Changing a nanobody against HrtA

The target is the putative hemin import ATP-binding protein HrtA from Bacillota.

Target sequence: MEICRLVNVKKSYESGEEVTPIEQVSLIINSGDFICIEGPSGIGKSTLLYIIGGLLDATSGDIYIDGKNINTMTDKELTDIRGDKIGFIFQDSNLIQALTIEENLLFVQSMSCKKKDYTQIKYYLTRLGLWERRNYLPSEISGGQRRRAMVACALIKDPLLILADEPTNDLDEHWAKEVLSLLSEAVDNGKSVVLVTHNTHWAEKAHLRFDLSQGVLYRKI

Starting nanobody, numbered sequentially along the chain: QVQLQESGGGLVQAGSSLRLACAATGSFFSKLPMGWYRQAPGKQRGMVAIIKDDGRTLYADSVKGRFTISRDNAKNTVYLQMNSLKPEDTATYYCHAEDITIRAGLVLTTQYWGQGTQVTVSS

Folding the sequences together gives this model.
């Protein structure tokens, strides 16, 4: 089942000179896909994820989410569909500083059309070693703990598509493996993952691997 | 864009009171959660008090009953009334505001910090 489709997507920036980190990208993301996009830092990997996630408009091309072209949707329709179907693990923290870790998860869960499920909050916090820290504010925990809380926030709304921007940065090997295990479990349950990383070690876990080079995806496997 | 400026710090004796003020500039002051954080030398920056846009407050356990956070939306100012000060309260106090935006169903945050004001409590 197709979850997301990009058709000839381009992104150009105009800032004194034209820069085109995404020249022409077409990609089909199906249920159960674990996709890794590799390439050097600054090549456009995060730009591509932001376009898929709806945080950045493509200059041209079409994007379909759950079979619907996002260009034909109202802002409310886009917010509802993305809030329900897409989880995003950002490179930089998006945790709400005025909320505890538990409250951050509750807030994200409340943005979904799905009913609250506190059992899932406990599950993810336990798996990510944060249960005993659930009443702490983001400023009261380590950078690695904040990273893992962000992973929990992306997963708690039970998305169909998970976009992960360097999700293992700032993590030791144990927690990097646990984060990747959670993503793999989602894939085994019919979800899709698009992971961007410059770390070849983690890219080897993906079913499909691409290089982003000169604004174009090249399949490696 | 929000800019924050703290005032009201100083050197006082234990048992004294101080009132910190944080003046904010920007069109969104009344809609932002705001708060006070502090950092003593060699310590991590920690939450002292938060006031939300609806007036609800949160306090660190170490200051409950002694400190009161309030806001005056007409003056775009957040206050921290600090009573019964202890040497352990010695720190640089930072004003904080958090802009929370939901875009495409995703949470985005922007953090604003003041430059800090020193509070020193002598025994």
């Amino acid at each position: 089942m197709e979850i997301c489709r990009l058709v000839n997507v381009k992104k150009s920036y105009e800032s004194g000179e034209e820069v085109t980190p995404i020249e022409q990208v077409s990609l089909i993301i199906n249920s159960g896909d674990f996709i890794c996009i590799e390439g050097p830092s600054g090549i456009g990997k995060s730009t591509l994820l932001y376009i898929i996630g709806g945080l950045l408009d493509a200059t041209s091309g079409d994007i379909y989410i759950d079979g619907k072209n996002i260009n034909t949707m109202t802002d409310k329709e886009l917010t509802d569909i993305r809030g329900d179907k897409i989880g995003f693990i950002f490179q930089d923290s998006n945790l709400i500083q005025a909320l505890t870790i538990e409250e951050n998860l509750l807030f994200v869960q409340s943005m979904s059309c799905k009913k609250k499920d506190y059992t899932q909050i406990k599950y993810y916090l336990t798996r990510l070693g944060l249960w005993e820290r659930r009443n702490y504010l983001p400023s009261e925990i380590s950078g690695g703990q904040r990273r893992r809380a962000m992973v929990a926030c992306a997963l708690i709304k039970d998305p169909l598509l998970i976009l992960a921007d360097e999700p293992t940065n700032d993590l030791d090997e144990h927690w990097a493996k646990e984060v990747l295990s959670l993503l793999s479990e989602a894939v085994d349950n019919g979800k899709s993952v698009v992971l961007v990383t410059h770390n070849t070690h983690w890219a080897e876990k993906a079913h499909l691997r691409f290089d982003l080079s000169q604004g174009v995806l090249y399949r490696k496997i | 864009q929000v800019q924050l400026q703290e005032s009201g710090g100083g050197l006082v004796q234990a048992g004294s009171s101080l009132r910190l003020a944080c003046a904010a500039t920007g069109s969104f002051f009344s809609k932002l959660p705001m708060g006070w954080y502090r950092q003593a030398p060699g310590k991590q920056r920690g939450m002292v008090a938060i006031i939300k846009d609806d007036g609800r407050t949160l306090y660190a356990d170490s200051v409950k009953g002694r400190f009161t956070i309030s806001r005056d939306n007409a003056k775009n100012t957040v206050y921290l009334q600090m009573n019964s000060l202890k040497p352990e309260d010695t720190a640089t106090y930072y004003c904080h505001a958090e802009d929370i935006t939901i875009r495409a169903g995703l949470v985005l945050t922007t953090q604003y910090w003041g430059q800090g004001t020193q509070v020193t409590v002598s025994s």

All the structures and effects described here come from computational prediction rather than measurement, and real binding may differ.

1. We begin in the nanobody's CDR2 with L58→R, which is predicted to be advantageous. The leucine only grazes A98 of the target, while the longer arginine lies against the target's L137. Elsewhere, the nanobody's H96 loses contact with target Q97. The likely benefit is that a nearly idle position now covers a hydrophobic side chain, as the carbon stem of an arginine can do. This variant becomes the template, our best design so far and the base for the next change.

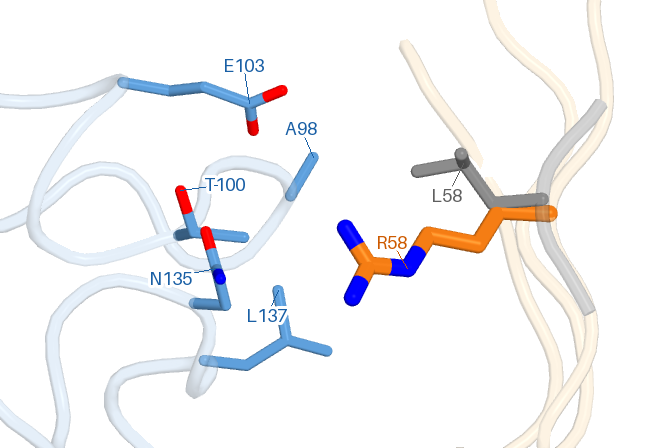
L58→R beside target A98, N135 and L137, with the old side chain in gray, the new one in orange and target residues in blue. The close-ups each come from a single predicted structure, whose polar contacts are dashed; the text counts only contacts that most of the models share.

2. In CDR3, L108→F gives a predicted loss. The leucine rests on the target's F90, and the phenylalanine keeps that contact while also reaching target L55. Meanwhile, the nanobody's A104 comes away from target G54. An aromatic ring seems a reasonable partner for these hydrophobic residues, and the contacts do not clearly explain the result. We keep the template as it is.

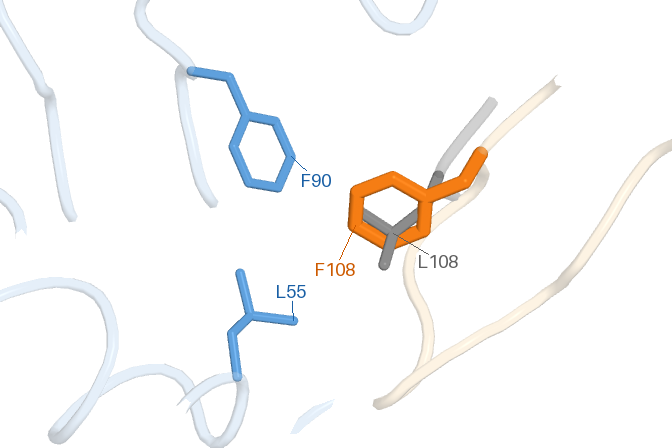
L108→F with target L55 and F90.

3. Moving to CDR1, we make P33→H, and predicted binding is stronger. Proline and histidine both touch the target's A98, so the differences lie elsewhere: the nanobody's K52 now meets target L99, while its A104 leaves target G54. The histidine may help indirectly, by letting the neighboring CDR2 settle against the target. H33 joins R58 in the template.

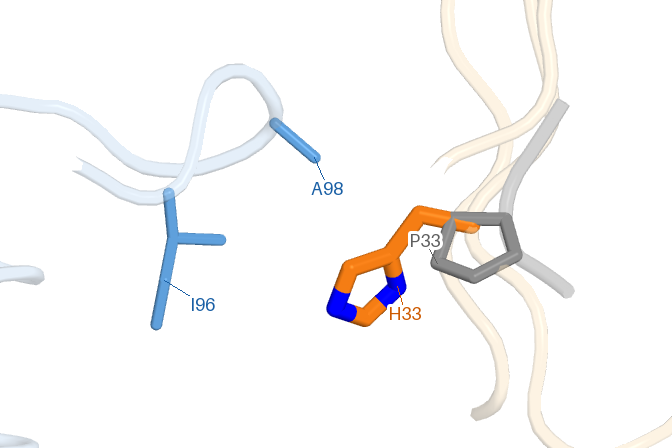
P33→H with target I96 and A98.

4. Q111→N, toward the end of CDR3, is predicted to be neutral. The glutamine lies against the target's Q97, and asparagine, with the same amide on a shorter stem, hardly reaches it. That this costs nothing noticeable suggests the contact contributes little. The template retains Q111.

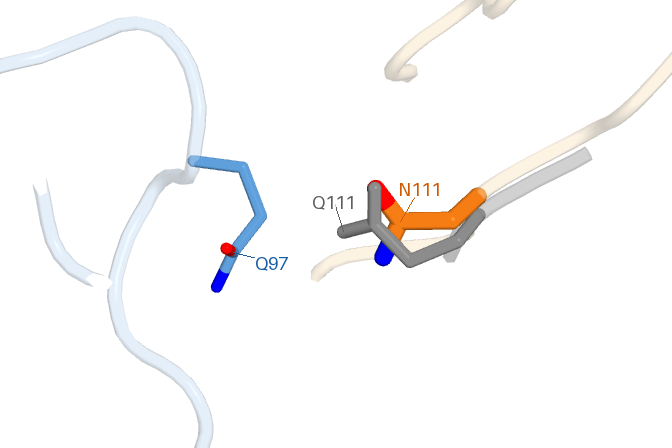
Q111→N with target Q97.

5. With I100→Y in CDR3, predicted affinity is lower. The isoleucine sits against I96 in a target loop. Tyrosine gives up that contact and instead meets F107 on a target helix. Pairing aromatic rings can look attractive, but here it apparently fails to make up for leaving I96, which a compact aliphatic side chain may fit better. We do not carry the tyrosine forward.

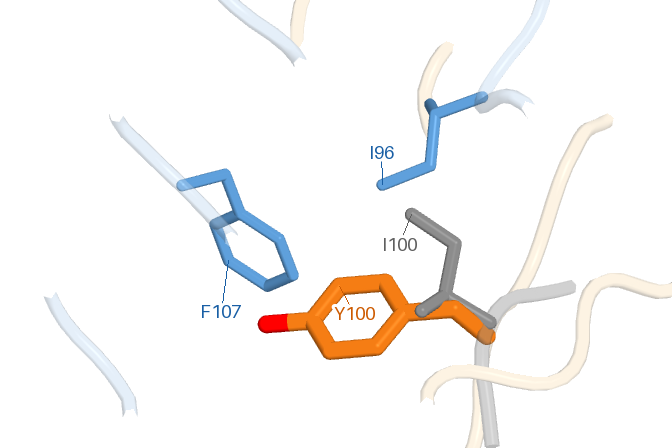
I100→Y with target I96 and F107.

6. Next comes T109→I, also in CDR3, and it is predicted to be severely damaging. Threonine touches the target's I96, while isoleucine spreads across N94, L95 and I96. The nanobody also gains contacts from H96 to target Q97 and from L108 to target L55, but its V107 is parted from target I96. One reading is that the bulkier side chain crowds this loop and dislodges a well-placed neighbor, so touching more of the target need not mean fitting it better. T109 stays.

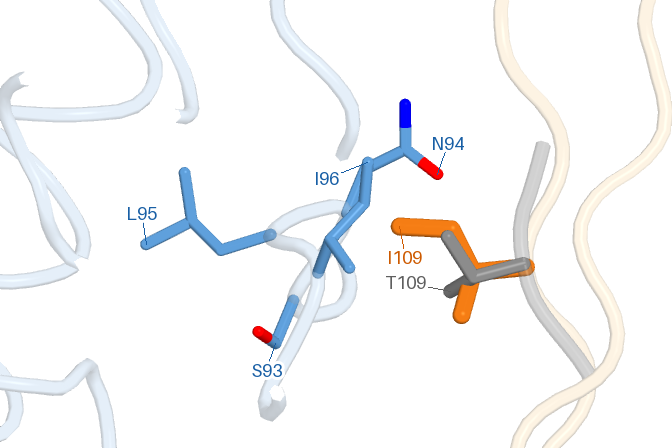
T109→I with target N94, L95 and I96.

7. This variant combines V107→I and Q111→H in CDR3, and the pair is predicted to be tolerated, with no real gain or loss. Like valine, isoleucine makes a backbone hydrogen bond to the target's N94 and nestles among its I96, F107 and M111. Histidine takes over the glutamine's contact with target Q97. The backbone hydrogen bond from the nanobody's G105 to target K157 disappears. Both replacements seem to do much the same job as the originals, though we cannot separate their effects. Neither enters the template.

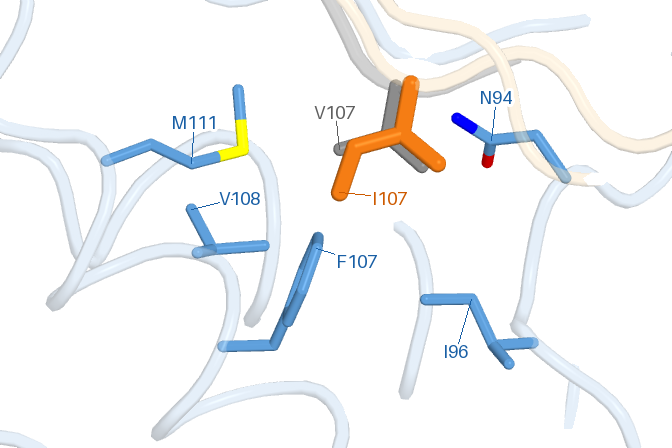
V107→I, from the variant that also carries Q111→H, with target N94, I96, F107 and M111.

8. Back in CDR2, R58→H leaves predicted binding about the same. In the current template, the arginine lies along the target's L137, donates a hydrogen bond to the backbone of N135 and forms a salt bridge with E140. Histidine keeps the L137 contact and hydrogen-bonds to E140, but loses N135. Around it, the nanobody's M47 reaches target E140, R56 forms a salt bridge with target E103, and A104 returns to target G54. Either these contacts compensate, or the arginine's polar bonds matter less than covering L137. The template keeps R58.

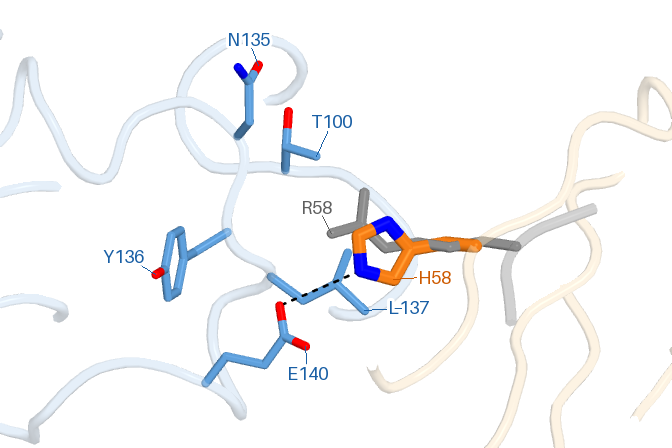
R58→H with target N135, L137 and E140.

9. L106→G, in the middle of CDR3, brings a large predicted loss. The leucine fits against a hydrophobic patch formed by the target's L55, F88 and F90. Glycine has no side chain to offer that patch and merely brushes target K157. Losing this nonpolar contact is the probable cause, and glycine's flexibility may loosen the loop as well. We stay with L106.

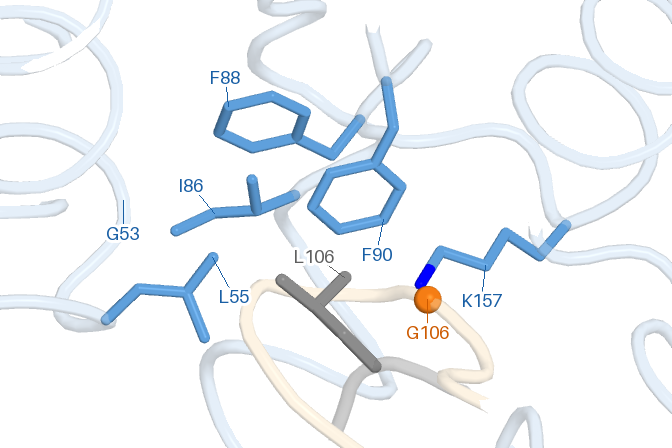
L106→G with target L55, F88, F90 and K157.

10. E98→L, near the start of CDR3, is predicted to be strongly deleterious. The glutamate lies along the target's I96 and Q97 and hydrogen-bonds to the backbone of Q97 and A98. With leucine, the prediction finds no reliable placement for the nanobody, so we have no new contacts to interpret. A carboxylate can accept hydrogen bonds from backbone amides and a leucine side chain cannot, which suggests that E98 anchors the interface. The template is unchanged.

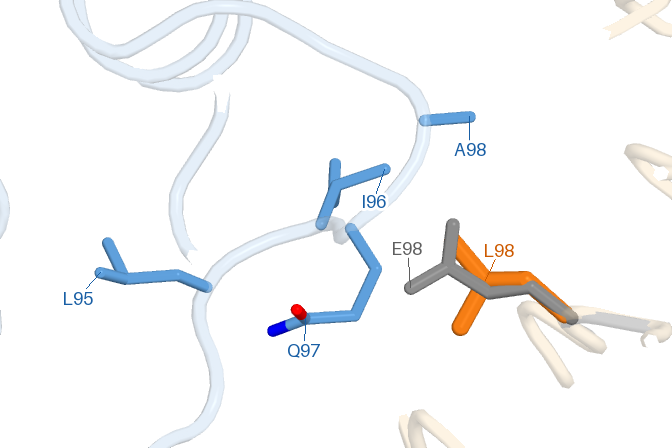
E98→L, with the variant laid onto the template's pose, beside target I96, Q97 and A98.

11. We return to CDR1 for H33→R, and predicted affinity is much lower. Arginine still touches the target's A98, as histidine does, but CDR2 rearranges. The nanobody's K52 loses both its contact with target L99 and its salt bridge to target E103, and R58 switches its salt bridge from target E140 to E103. A long, positively charged side chain may disturb these basic neighbors. Since proline, histidine and arginine all reach A98, their differences plausibly come from how they accommodate CDR2. H33 remains.

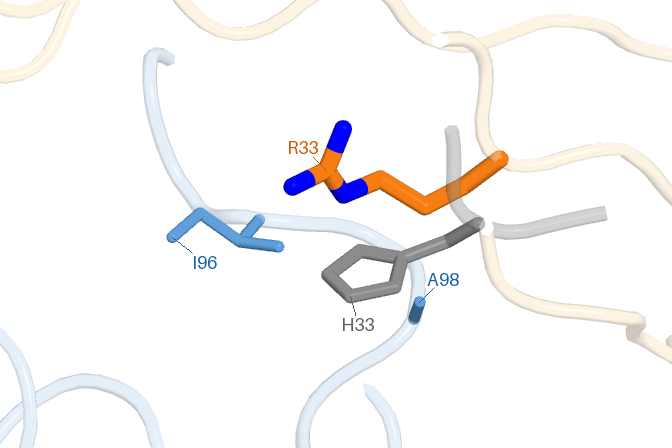
H33→R with target I96 and A98.

12. For E98→Y in CDR3, predicted binding is far weaker. The template's glutamate holds the backbone of target Q97 and A98 while resting beside I96, whereas the tyrosine variant yields no trustworthy arrangement of the complex. Tyrosine can form hydrogen bonds, but its hydroxyl sits at the end of a bulky, uncharged ring. Together with the leucine result, this suggests that the site depends on the size and hydrogen-bonding geometry of the glutamate, which we keep.

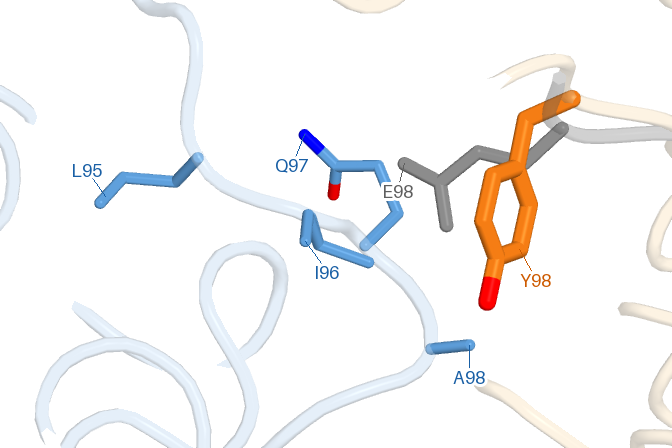
E98→Y with target I96, Q97 and A98.

13. A104→L in CDR3 is predicted to be beneficial. The alanine touches the target's R82. Leucine trades that for contacts with G54 in a target loop and with L78 and T79 on a helix. The larger hydrophobic side chain probably fills space that alanine leaves open, covering nonpolar surface on the target. The template now carries H33, R58 and L104.

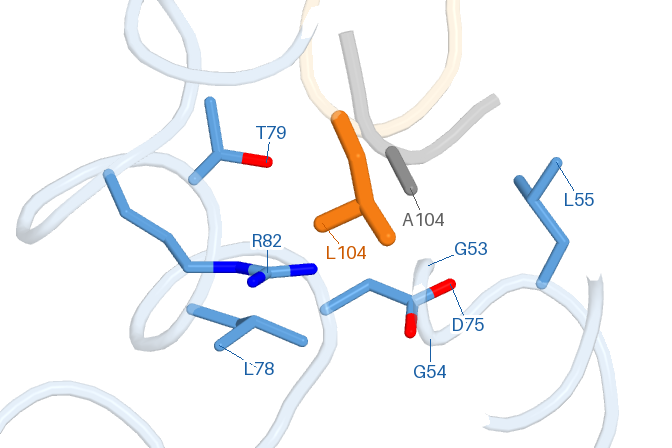
A104→L with target G54, L78, T79 and R82.

14. We now make I100→V and L108→F together in CDR3, and the result is a predicted gain. Valine keeps the isoleucine's contact with target I96 and adds F107, so unlike tyrosine it touches both. Phenylalanine again holds target F90 and extends to L55. In addition, the nanobody's I50 meets target L137 and its Q111 meets target Q97. L108→F alone gave a predicted loss on an earlier template, and I100→V is never tested alone, so neither can take the credit. The ring's value may depend on the surrounding loop. Both changes enter the template.

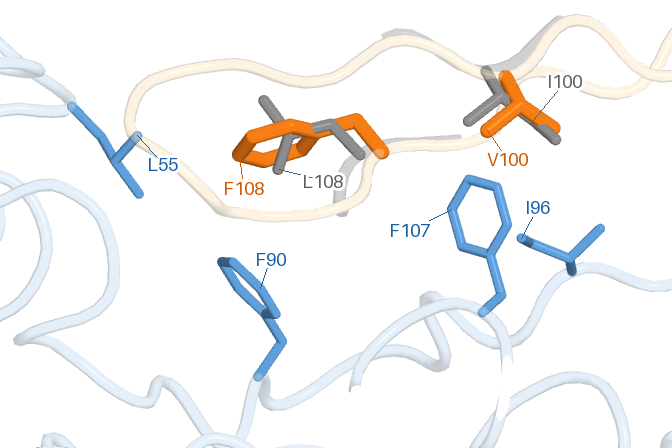
I100→V and L108→F with target L55, F90, I96 and F107.

15. R58→L restores the starting residue in CDR2 and is predicted to be neutral. Leucine cannot make the arginine's hydrogen bond to target N135 or its salt bridge to E140, but this time it does reach L137. Elsewhere, the nanobody's R103 touches target D75, and its L104 slips off target T79. The starting leucine misses L137, while the residues that perform comparably here all touch it. We can infer that reaching L137 matters more than carrying a charge. The template keeps R58.

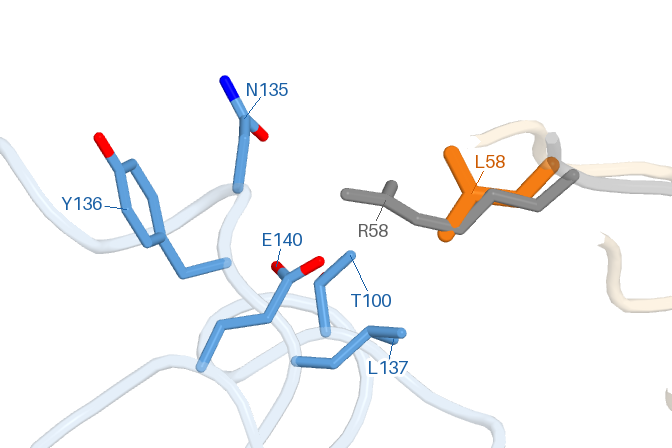
R58→L with target N135, L137 and E140.

The best design overall is variant 14, which carries P33→H, L58→R, I100→V, A104→L and L108→F. Its interface is modelled with confidence, and its predicted binding is far stronger than that of the starting nanobody.

Final sequence: QVQLQESGGGLVQAGSSLRLACAATGSFFSKLHMGWYRQAPGKQRGMVAIIKDDGRTRYADSVKGRFTISRDNAKNTVYLQMNSLKPEDTATYYCHAEDVTIRLGLVFTTQYWGQGTQVTVSS

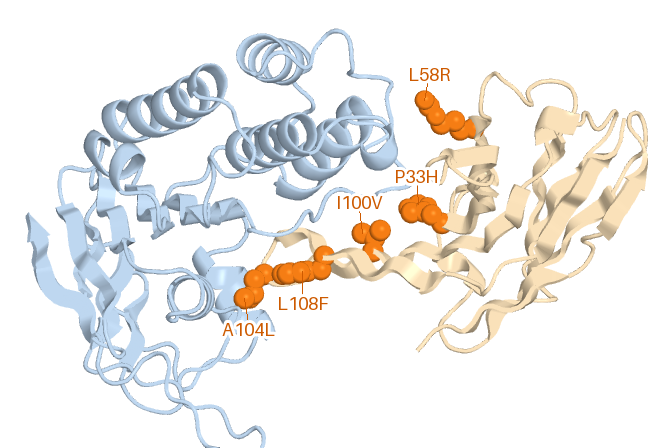
The final complex, with the target in pale blue, the nanobody in pale orange and the side chains that differ from the start as orange spheres.

So what does HrtA want from a binder? The predictions favor a CDR3 that combines a polar anchor with well-fitted hydrophobic side chains. The anchor is glutamate at binder position 98, bonded to the backbone of target Q97 and A98. Leucine at 106 covers target L55 and F88, and leucine at 104 reaches toward L78 and T79. Compact aliphatic residues at 100 and 107 suit the surface around target I96 and F107. Phenylalanine at 108, against target L55 and F90, is favored only in the later design that also has V100.

Outside CDR3, the predictions favor histidine at binder position 33, with K52 able to reach target L99 and E103. Position 58 seems to need a side chain that touches target L137, whether charged or not, and position 111 accepts several polar residues. They argue against replacing the binder's E98 with leucine or tyrosine, stripping the side chain from 106, and placing arginine at 33, tyrosine at 100 or isoleucine at 109. Extra bulk appears to pay where there is room for it and the neighboring contacts survive.